User: A phenylalanine sits on a loop just past the end of a helix in this acylphosphatase from Planctomycetota, and a nanobody is modelled against that patch.

The target sequence is: MFAVQVRYYGRVQGVGFRATARDTARGFKLGGWVRNEPDGTVLLHAQGPESEVEAFLADLHERMSRFITREERTSVAASDKFSSRFEILR

The starting nanobody is: QVQLVESGGGLVQPGGSLRLSCAASGFLSDDYVMGWYRQAPGKQRELVARFLSEDRSYYADSVKGRFTISGDNAKNTVYLQMNSLKPEDTAVYYCNAFDSDYNLNSDADDYWGQGTQVTVSS

Predicted complex (target, then binder):
């Protein structure tokens, strides 16, 4: 099970980032979540087969690239809680 | 029950082209997402292309610029146009349709084709 977290910096809140992330996730076999952070960043967790997770992240970046100034990716342990769906958290 | 039927595989020389087709033999709702995977001998199955919408598709880096996925919603069909083929494209190509509410940790109710062999050899 491949799992990563990505922190997105830039003008990423208030621009439909979380909705776009959830919509994008519908095209790939993965689970996870996305939320706004108090510091103005967006944090995203994605887990699933590696090719699916990488494809999702590439597509999301392409859709939102004009709002993103920096991404920080971290490998993380997979979670049982979000294995089946991609959710917007708050 | 839906069955996916692939066609169009075969033997071609490097630089050649093939067009793969995949048609659903039943009703697929708008929630299903169709795409192509491939599996070479001794390797894991990998996502090659996925038809996301009329104007948006995903491609693996190894095939970008050479492969084009397209869809025909009237026929529940997707196509993979494969140009500038290389020996490393040799694989069994599988059509897949999955429910966008996919459950990763259970026996998923994906639909898979039987696979069609693509061989690129001089």
């Amino acid at each position: 099970m491949f799992a990563v977290q990505v922190r997105y910096y830039g003008r990423v809140q208030g621009v439909g980032f979380r909705a776009t992330a959830r919509d994008t996730a519908r095209g790939f076999k993965l689970g996870g979540w996305v939320r706004n952070e108090p510091d103005g960043t967006v944090l995203l967790h994605a887990q699933g087969p590696e090719s699916e997770v990488e494809a999702f992240l590439a597509d999301l970046h392409e859709r939102m690239s004009r709002f993103i100034t920096r991404e920080e990716r971290t490998s993380v342990a997979a979670s049982d809680k979000f294995s089946s769906r991609f959710e917007i958290l708050r | 029950q839906v069955q996916l039927v692939e066609s169009g595989g075969g033997l071609v020389q490097p630089g050649g082209s093939l067009r793969l087709s995949c048609a659903a033999s039943g009703f697929l709702s708008d929630d299903y997402v169709m795409g192509w995977y491939r599996q070479a001998p001794g390797k894991q199955r990998e996502l090659v292309a996925r038809f996301l919408s009329e104007d948006r598709s995903y491609y693996a880096d190894s095939v970008k610029g050479r492969f084009t996925i397209s869809g025909d919603n009237a026929k529940n069909t997707v196509y993979l146009q494969m140009n500038s083929l290389k020996p490393e494209d040799t694989a069994v190509y599988y059509c897949n349709a999955f429910d966008s509410d996919y459950n990763l940790n259970s026996d998923a109710d994906d639909y898979w084709g039987q696979g069609t062999q693509v061989t690129v050899s001089s």

What does the interface look like?

Reply: All structures and binding changes here come from computation, with nothing measured in a lab. Numbering runs sequentially along each chain, without an antibody scheme. That phenylalanine is the target's Phe28, met by the binder's Leu47, Leu52, Tyr58 and Phe98. Around it the target presents charged side chains, including Arg26, Lys29, Glu52 and Asp59.

User: Is D110E an upgrade over the starting design for binding?

Reply: Yes, it's a predicted upgrade. Asp110 in the binder's CDR3 forms a salt bridge with the target's Lys29. Glutamate keeps that bridge and also rests against the lysine, probably thanks to its extra methylene. This mutant becomes the running best.

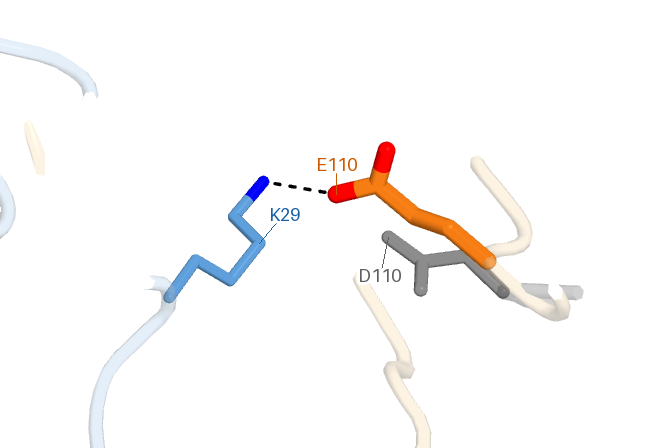
D110E beside target Lys29, with the old side chain gray, the new one orange and target residues blue. Each close-up shows one of several predicted models, with close polar atoms joined by dashes; the description keeps to bonds found in a majority of the models.

User: What about L52S with N105G? Worth it?

Reply: Probably not; binding is predicted to fall sharply. Leu52 in CDR2 lies against the target's Gly27, while Asn105 in CDR3 only grazes target Ser83. The mutant has no reliable placement. Glycine leaves a helix surface open for a nonpolar partner, which serine may cover poorly, but either substitution could be responsible.

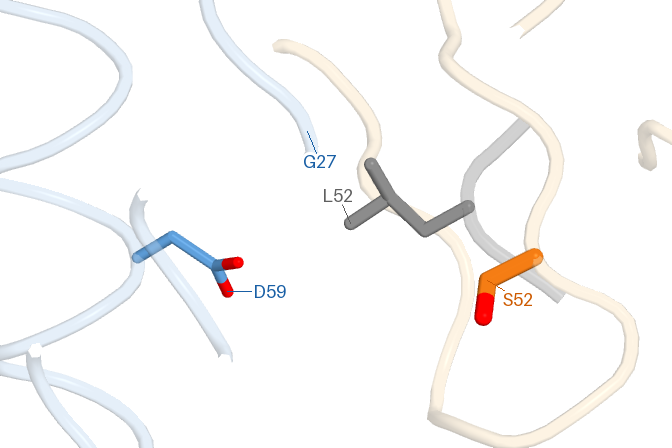
L52S with target Gly27 and Asp59.

User: Should I worry that R56E with L104Y might wreck binding?

Reply: Yes, binding is predicted to worsen greatly. Arg56 in CDR2 forms salt bridges with the target's Asp23 and Asp59, despite lying against the like-charged Arg63. Leu104 in CDR3 touches target Met1, Leu30 and Ser83. No convincing complex emerges. Glutamate would face acidic residues and tyrosine may be too bulky, though their effects can't be separated here.

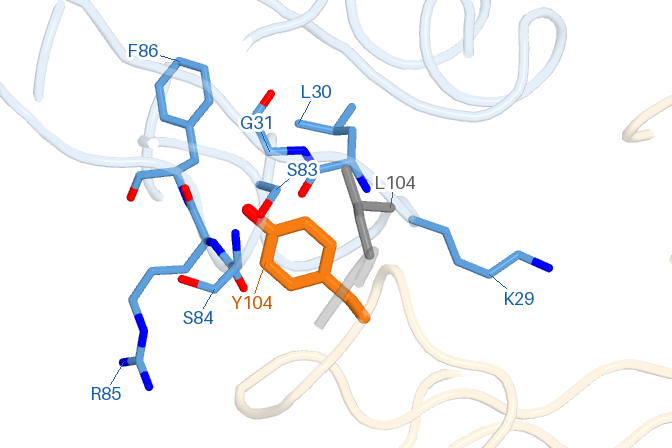
L104Y laid onto the earlier pose, with target Lys29, Leu30, Gly31 and Ser83 through Phe86.

User: How does the R56K and Y58E mutant compare with the running best in affinity?

Reply: It falls far short in the prediction, with no dependable binding position. Lysine keeps the charge of the binder's Arg56 but lacks its broad, hydrogen-bonding guanidinium group. Tyr58, also in CDR2, covers the target's Phe28 and Ala55, a nonpolar surface that probably suits glutamate badly. Either change could explain the loss.

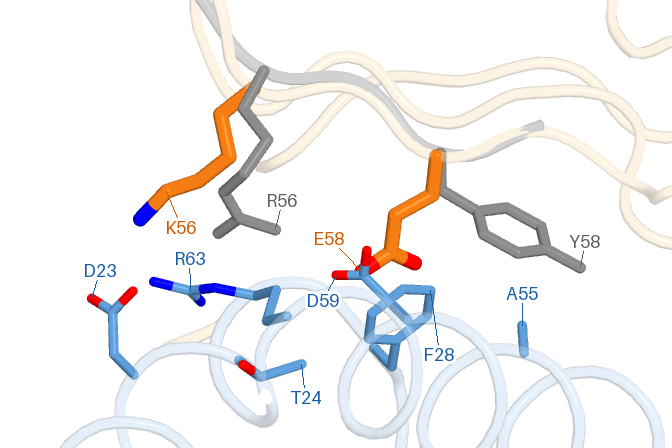
R56K and Y58E laid onto the earlier pose, with target Asp23, Thr24, Phe28, Ala55, Asp59 and Arg63.

User: Suppose Y58M and L104Q were introduced. What would happen to binding?

Reply: It would probably weaken a great deal, and the model can't settle on a complex. Methionine is nonpolar but offers the target's Phe28 no flat ring. Glutamine puts a polar amide where leucine meets target Met1 and Leu30. Both plausibly erode hydrophobic contact.

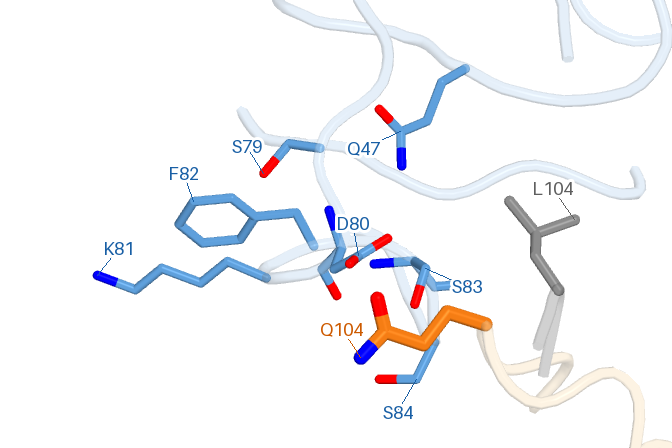
L104Q laid onto the earlier pose, with target Gln47 and Ser79 through Ser84.

User: Is R56D with S100E an upgrade?

Reply: No, it's a large predicted downgrade, and the nanobody changes pose. Its residue 56 leaves the target's Asp23 and Asp59 to pair with Arg11 and Arg66. Ser100 in CDR3 hydrogen-bonds to target Arg26, whereas Glu100 sits by Gly14 and Gly16, hydrogen-bonding with Gly16 and Arg18. These new contacts belong to a poorer arrangement, perhaps adopted because the original acidic patch repels Asp56.

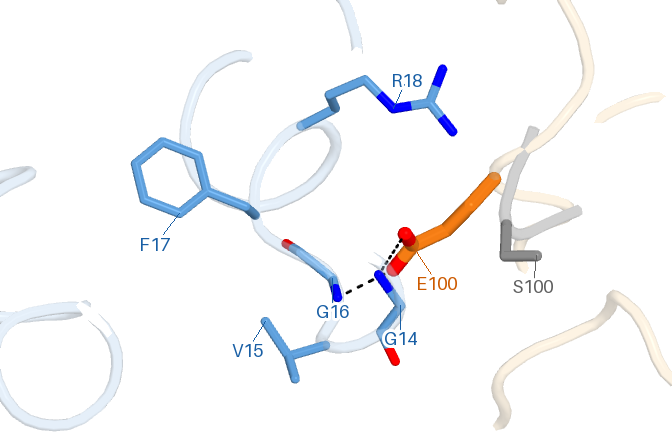
S100E with target Gly14 through Arg18, the old binder laid onto the new pose.

User: Is R50K with N96R worth it?

Reply: Probably not; a steep drop in binding is predicted, with no credible docking. Arg50 in CDR2 hydrogen-bonds to the backbone of the target's Gly27 and forms a salt bridge with Glu52. Lysine may struggle to do both. In CDR3, Asn96 only brushes target Lys29, and arginine would add a like charge there, so both substitutions are suspect.

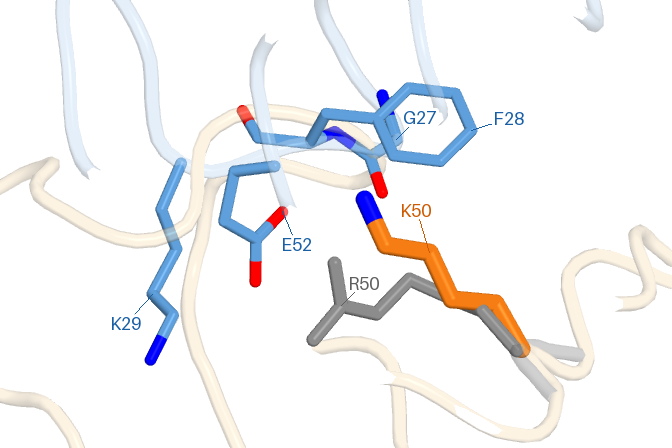
R50K laid onto the earlier pose, with target Gly27, Phe28, Lys29 and Glu52.

User: Could V33R with N103D wreck binding?

Reply: No, the pair should enhance it, according to the prediction. In CDR1, Val33 touches the target's Gly27, while Arg33 sits near the like-charged Arg26, which doesn't explain a gain. In CDR3, Asn103 rests on target Ser84, while Asp103 lies against Arg85 and forms a salt bridge with it.

The binder's Asp101 loses its bridge to Arg26 but gains a backbone hydrogen bond with Arg85, and Leu104 pairs its backbone with Ser84. A better hold on this target loop may be the reason, though neither substitution is tested alone. Both enter the running best.

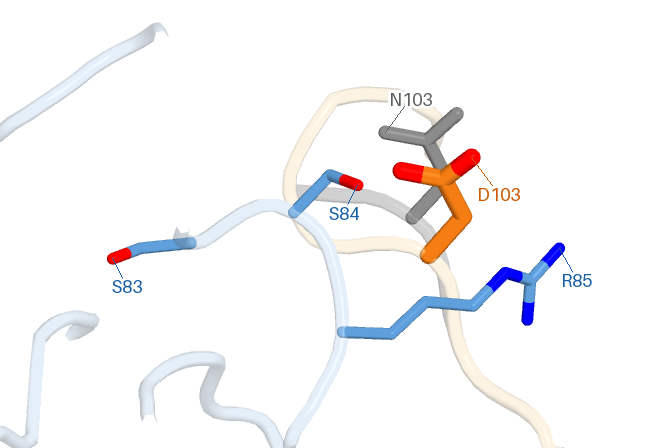
N103D with target Ser83, Ser84 and Arg85.

User: How does R50S compare with the running best in affinity?

Reply: It falls well short, with much weaker binding predicted. The nanobody shifts to another pose, where Ser50 touches the target's Pro38 and hydrogen-bonds to its backbone. Serine is probably too short to link Gly27 and Glu52 as arginine does. As a lone substitution, this shows how much the prediction depends on Arg50.

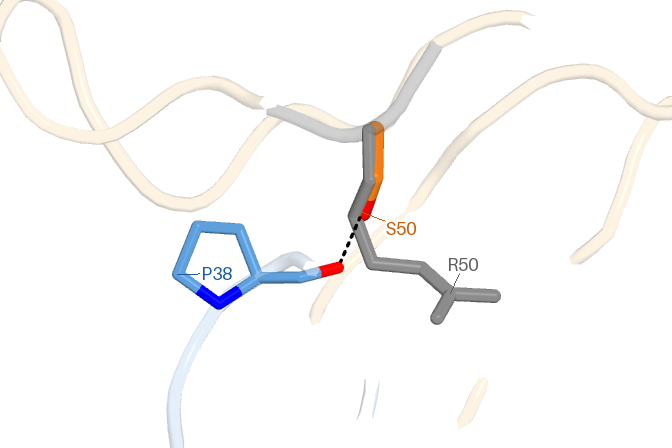
R50S with target Pro38, the old binder laid onto the new pose.

User: What would D103P do to binding?

Reply: Probably little at all; the prediction is about level. Proline gives up the salt bridge to the target's Arg85 and nestles against Lys29, Leu30, Ser84 and Arg85. The binder's Asp101 switches from Arg85 back to Arg26, and Leu52 loses touch with target Phe28. The new packing may offset the losses, so an acid at 103 seems dispensable. The running best keeps Asp103.

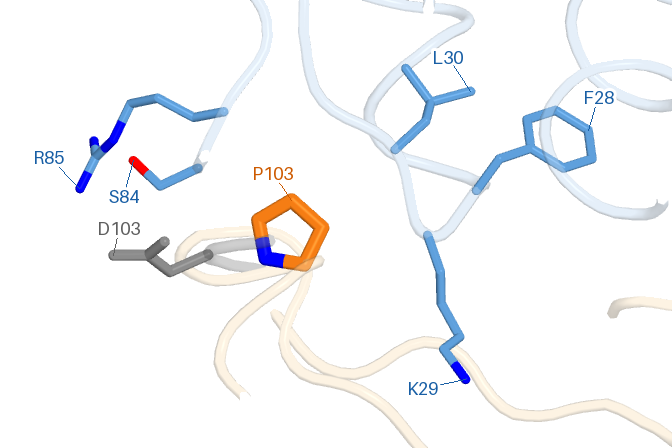
D103P with target Phe28, Lys29, Leu30, Ser84 and Arg85.

User: Is Y58H with L104D an upgrade?

Reply: No, it's a severe predicted downgrade, without a trustworthy pose. Histidine offers the target's Phe28 and Ala55 a smaller, more polar ring. Leu104 now fits among target Met1, Leu30, Gln47, Gly48 and Ser84, where burying an aspartate is probably costly. The blame can't be divided between them.

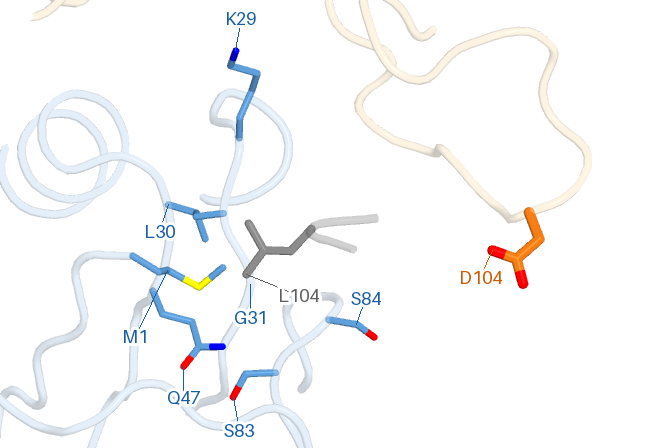
L104D laid onto the earlier pose, with target Met1, Lys29, Leu30, Gly31, Gln47, Ser83 and Ser84.

User: And S53T with S100G, is that worth it?

Reply: Probably, yes. A gain in binding is predicted. Residue 53 in CDR2 has no lasting target contact as serine or threonine. Gly100 gives up serine's hydrogen bond to the target's Arg26 and hardly reaches it, while the binder's Asn96 gains a hydrogen bond to target Lys29. Glycine may let CDR3 settle differently, but the contacts don't clearly explain the gain. The running best takes both substitutions.

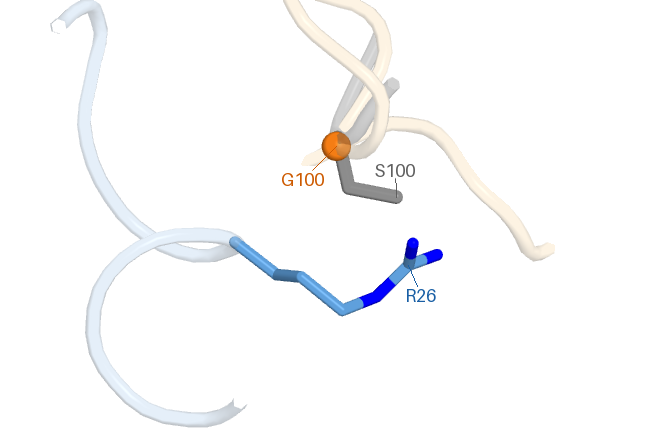
S100G with target Arg26.

User: On this background, should I worry about R50S?

Reply: Yes, binding is again predicted to be far worse, this time with no stable placement. Arg50 now lies near the target's like-charged Lys29, but any relief from removing it seems outweighed by losing its links to Gly27 and Glu52.

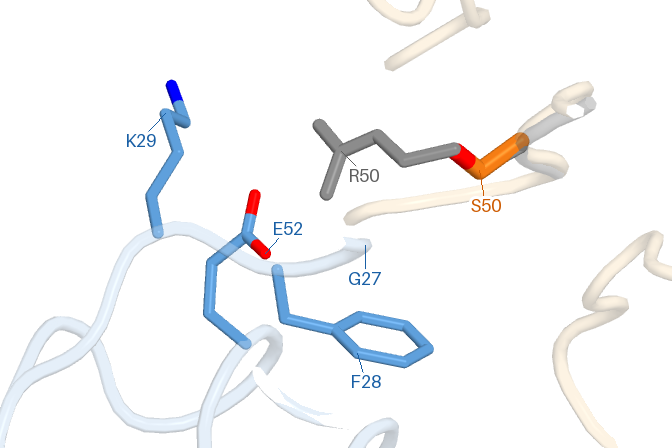
R50S laid onto the earlier pose, with target Gly27, Phe28, Lys29 and Glu52.

User: How does D103M with L104F compare in affinity?

Reply: It falls short of the running best in the prediction. Met103 loses aspartate's salt bridge to the target's Arg85 and makes a backbone hydrogen bond with Ser84. Phe104 finds no consistent contact, abandoning leucine's place among target Met1, Leu30, Gly31, Gln47 and Ser84. The binder's Tyr37 and Asn96 also lose target Lys29. Since proline is tolerated at 103, phenylalanine is the likelier cause, though that isn't proven.

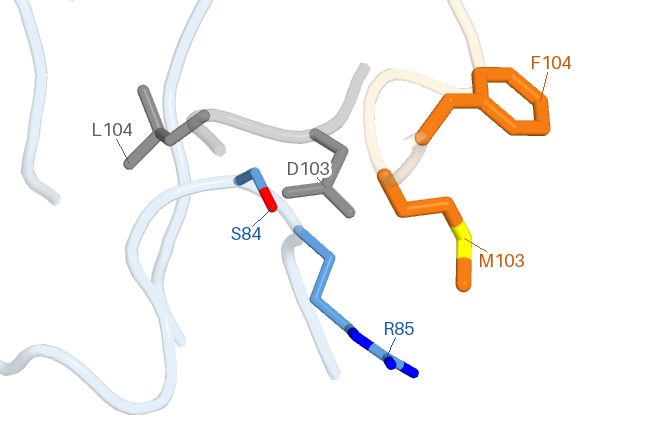
L104F and D103M with target Ser84 and Arg85, the old binder laid onto the new pose.

User: Suppose F98Y and D101K were introduced. What then?

Reply: Binding would probably weaken greatly. Phe98 in CDR3 spans the target's Gly27, Phe28 and Lys29, while Tyr98 keeps only Phe28 and Lys29. Asp101 has a salt bridge and a backbone hydrogen bond with target Arg85, but Lys101 merely skims Arg26. Reversing the charge near these arginines is a plausible cause, although the added hydroxyl may contribute.

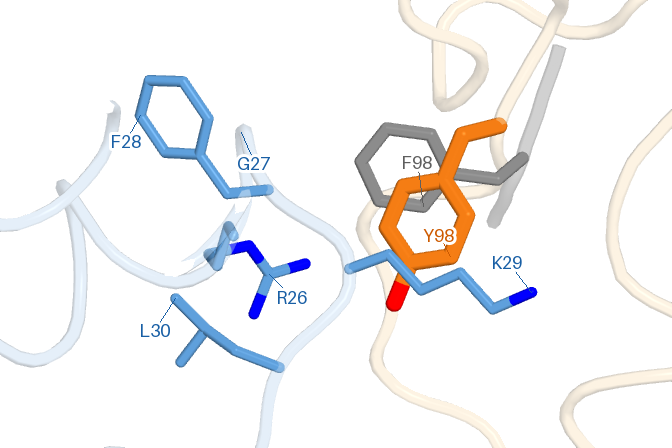
F98Y with target Arg26 through Leu30.

User: Is L104P with N105S an upgrade?

Reply: No, it's a predicted downgrade. Pro104 keeps only a contact with the target's Ser84, and it lacks the amide hydrogen that leucine's backbone can donate. Ser105 loses asparagine's faint contacts with target Asp80 and Ser84, and the binder's Tyr37 and Asn96 let go of Lys29. More is lost at 104, which suggests that proline matters more.

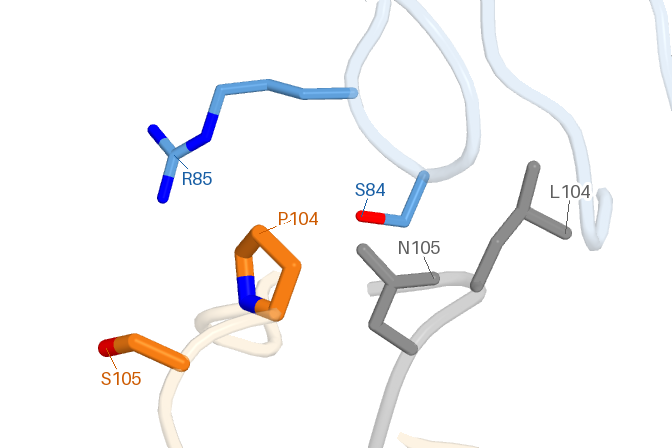
L104P and N105S with target Ser84 and Arg85, the old binder laid onto the new pose.

User: What about L104Y by itself? Worth it?

Reply: Probably not; binding is predicted to fall a long way. Tyr104 holds no steady contact with the target, losing both leucine's packing and its backbone bond to Ser84. The binder's Tyr37 and Asn96 again lose target Lys29. This isolates position 104 and suggests that the hollow fits a compact, branched side chain better than an aromatic ring.

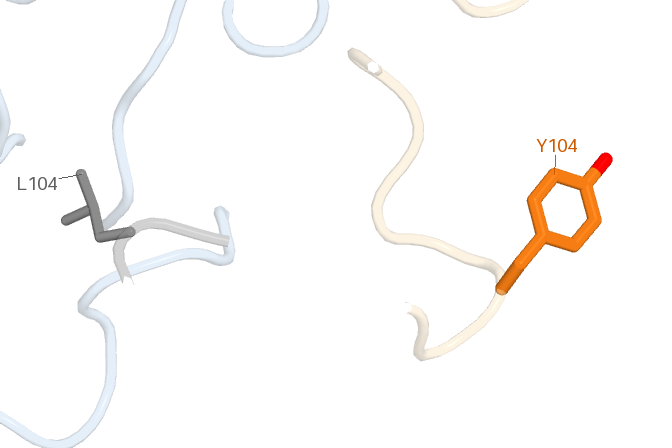
L104Y with the old binder laid onto the new pose, and no target residue near enough to draw.

User: Which design comes out best overall?

Reply: The one carrying V33R, S53T, S100G, N103D and D110E. It has a confidently modelled interface and far better predicted binding than the start.

Its sequence is: QVQLVESGGGLVQPGGSLRLSCAASGFLSDDYRMGWYRQAPGKQRELVARFLTEDRSYYADSVKGRFTISGDNAKNTVYLQMNSLKPEDTAVYYCNAFDGDYDLNSDADEYWGQGTQVTVSS

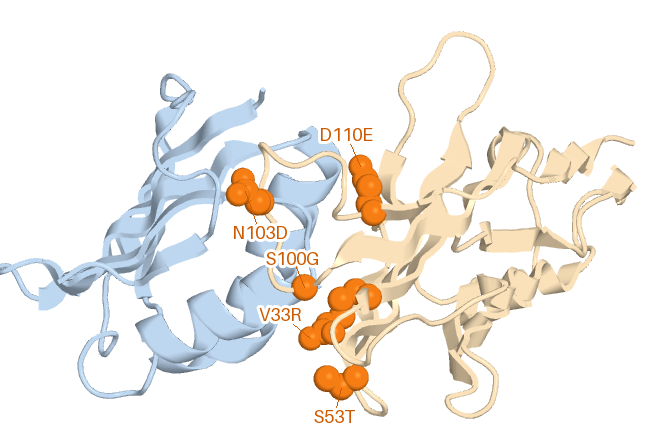
The final complex, target pale blue and binder pale orange, with side chains that differ from the start as orange spheres.

User: So what does this target want from a binder?

Reply: The predictions favor arginine at binder position 50, linking the target's Gly27 backbone and Glu52, and leucine at 104, in the hollow by target Met1 and Leu30. Single substitutions support both. They also favor nonpolar cover for target Gly27 and Phe28 from Leu52, Tyr58 and Phe98, with Arg56 facing target Asp23 and Asp59, though that evidence comes from paired changes.

The target's basic residues appear to suit acidic partners: Glu110 for Lys29, and Asp101 and Asp103 for Arg85, although proline serves about as well at 103. Arg33, Thr53 and Gly100 belong to improved pairs, without individual credit.

The predictions argue against shortening Arg50 or putting an aromatic ring at 104. More tentatively, they disfavor polar residues or proline at 104, reversed charges at 56 or 101, and smaller or more polar side chains over the target's Gly27 and Phe28.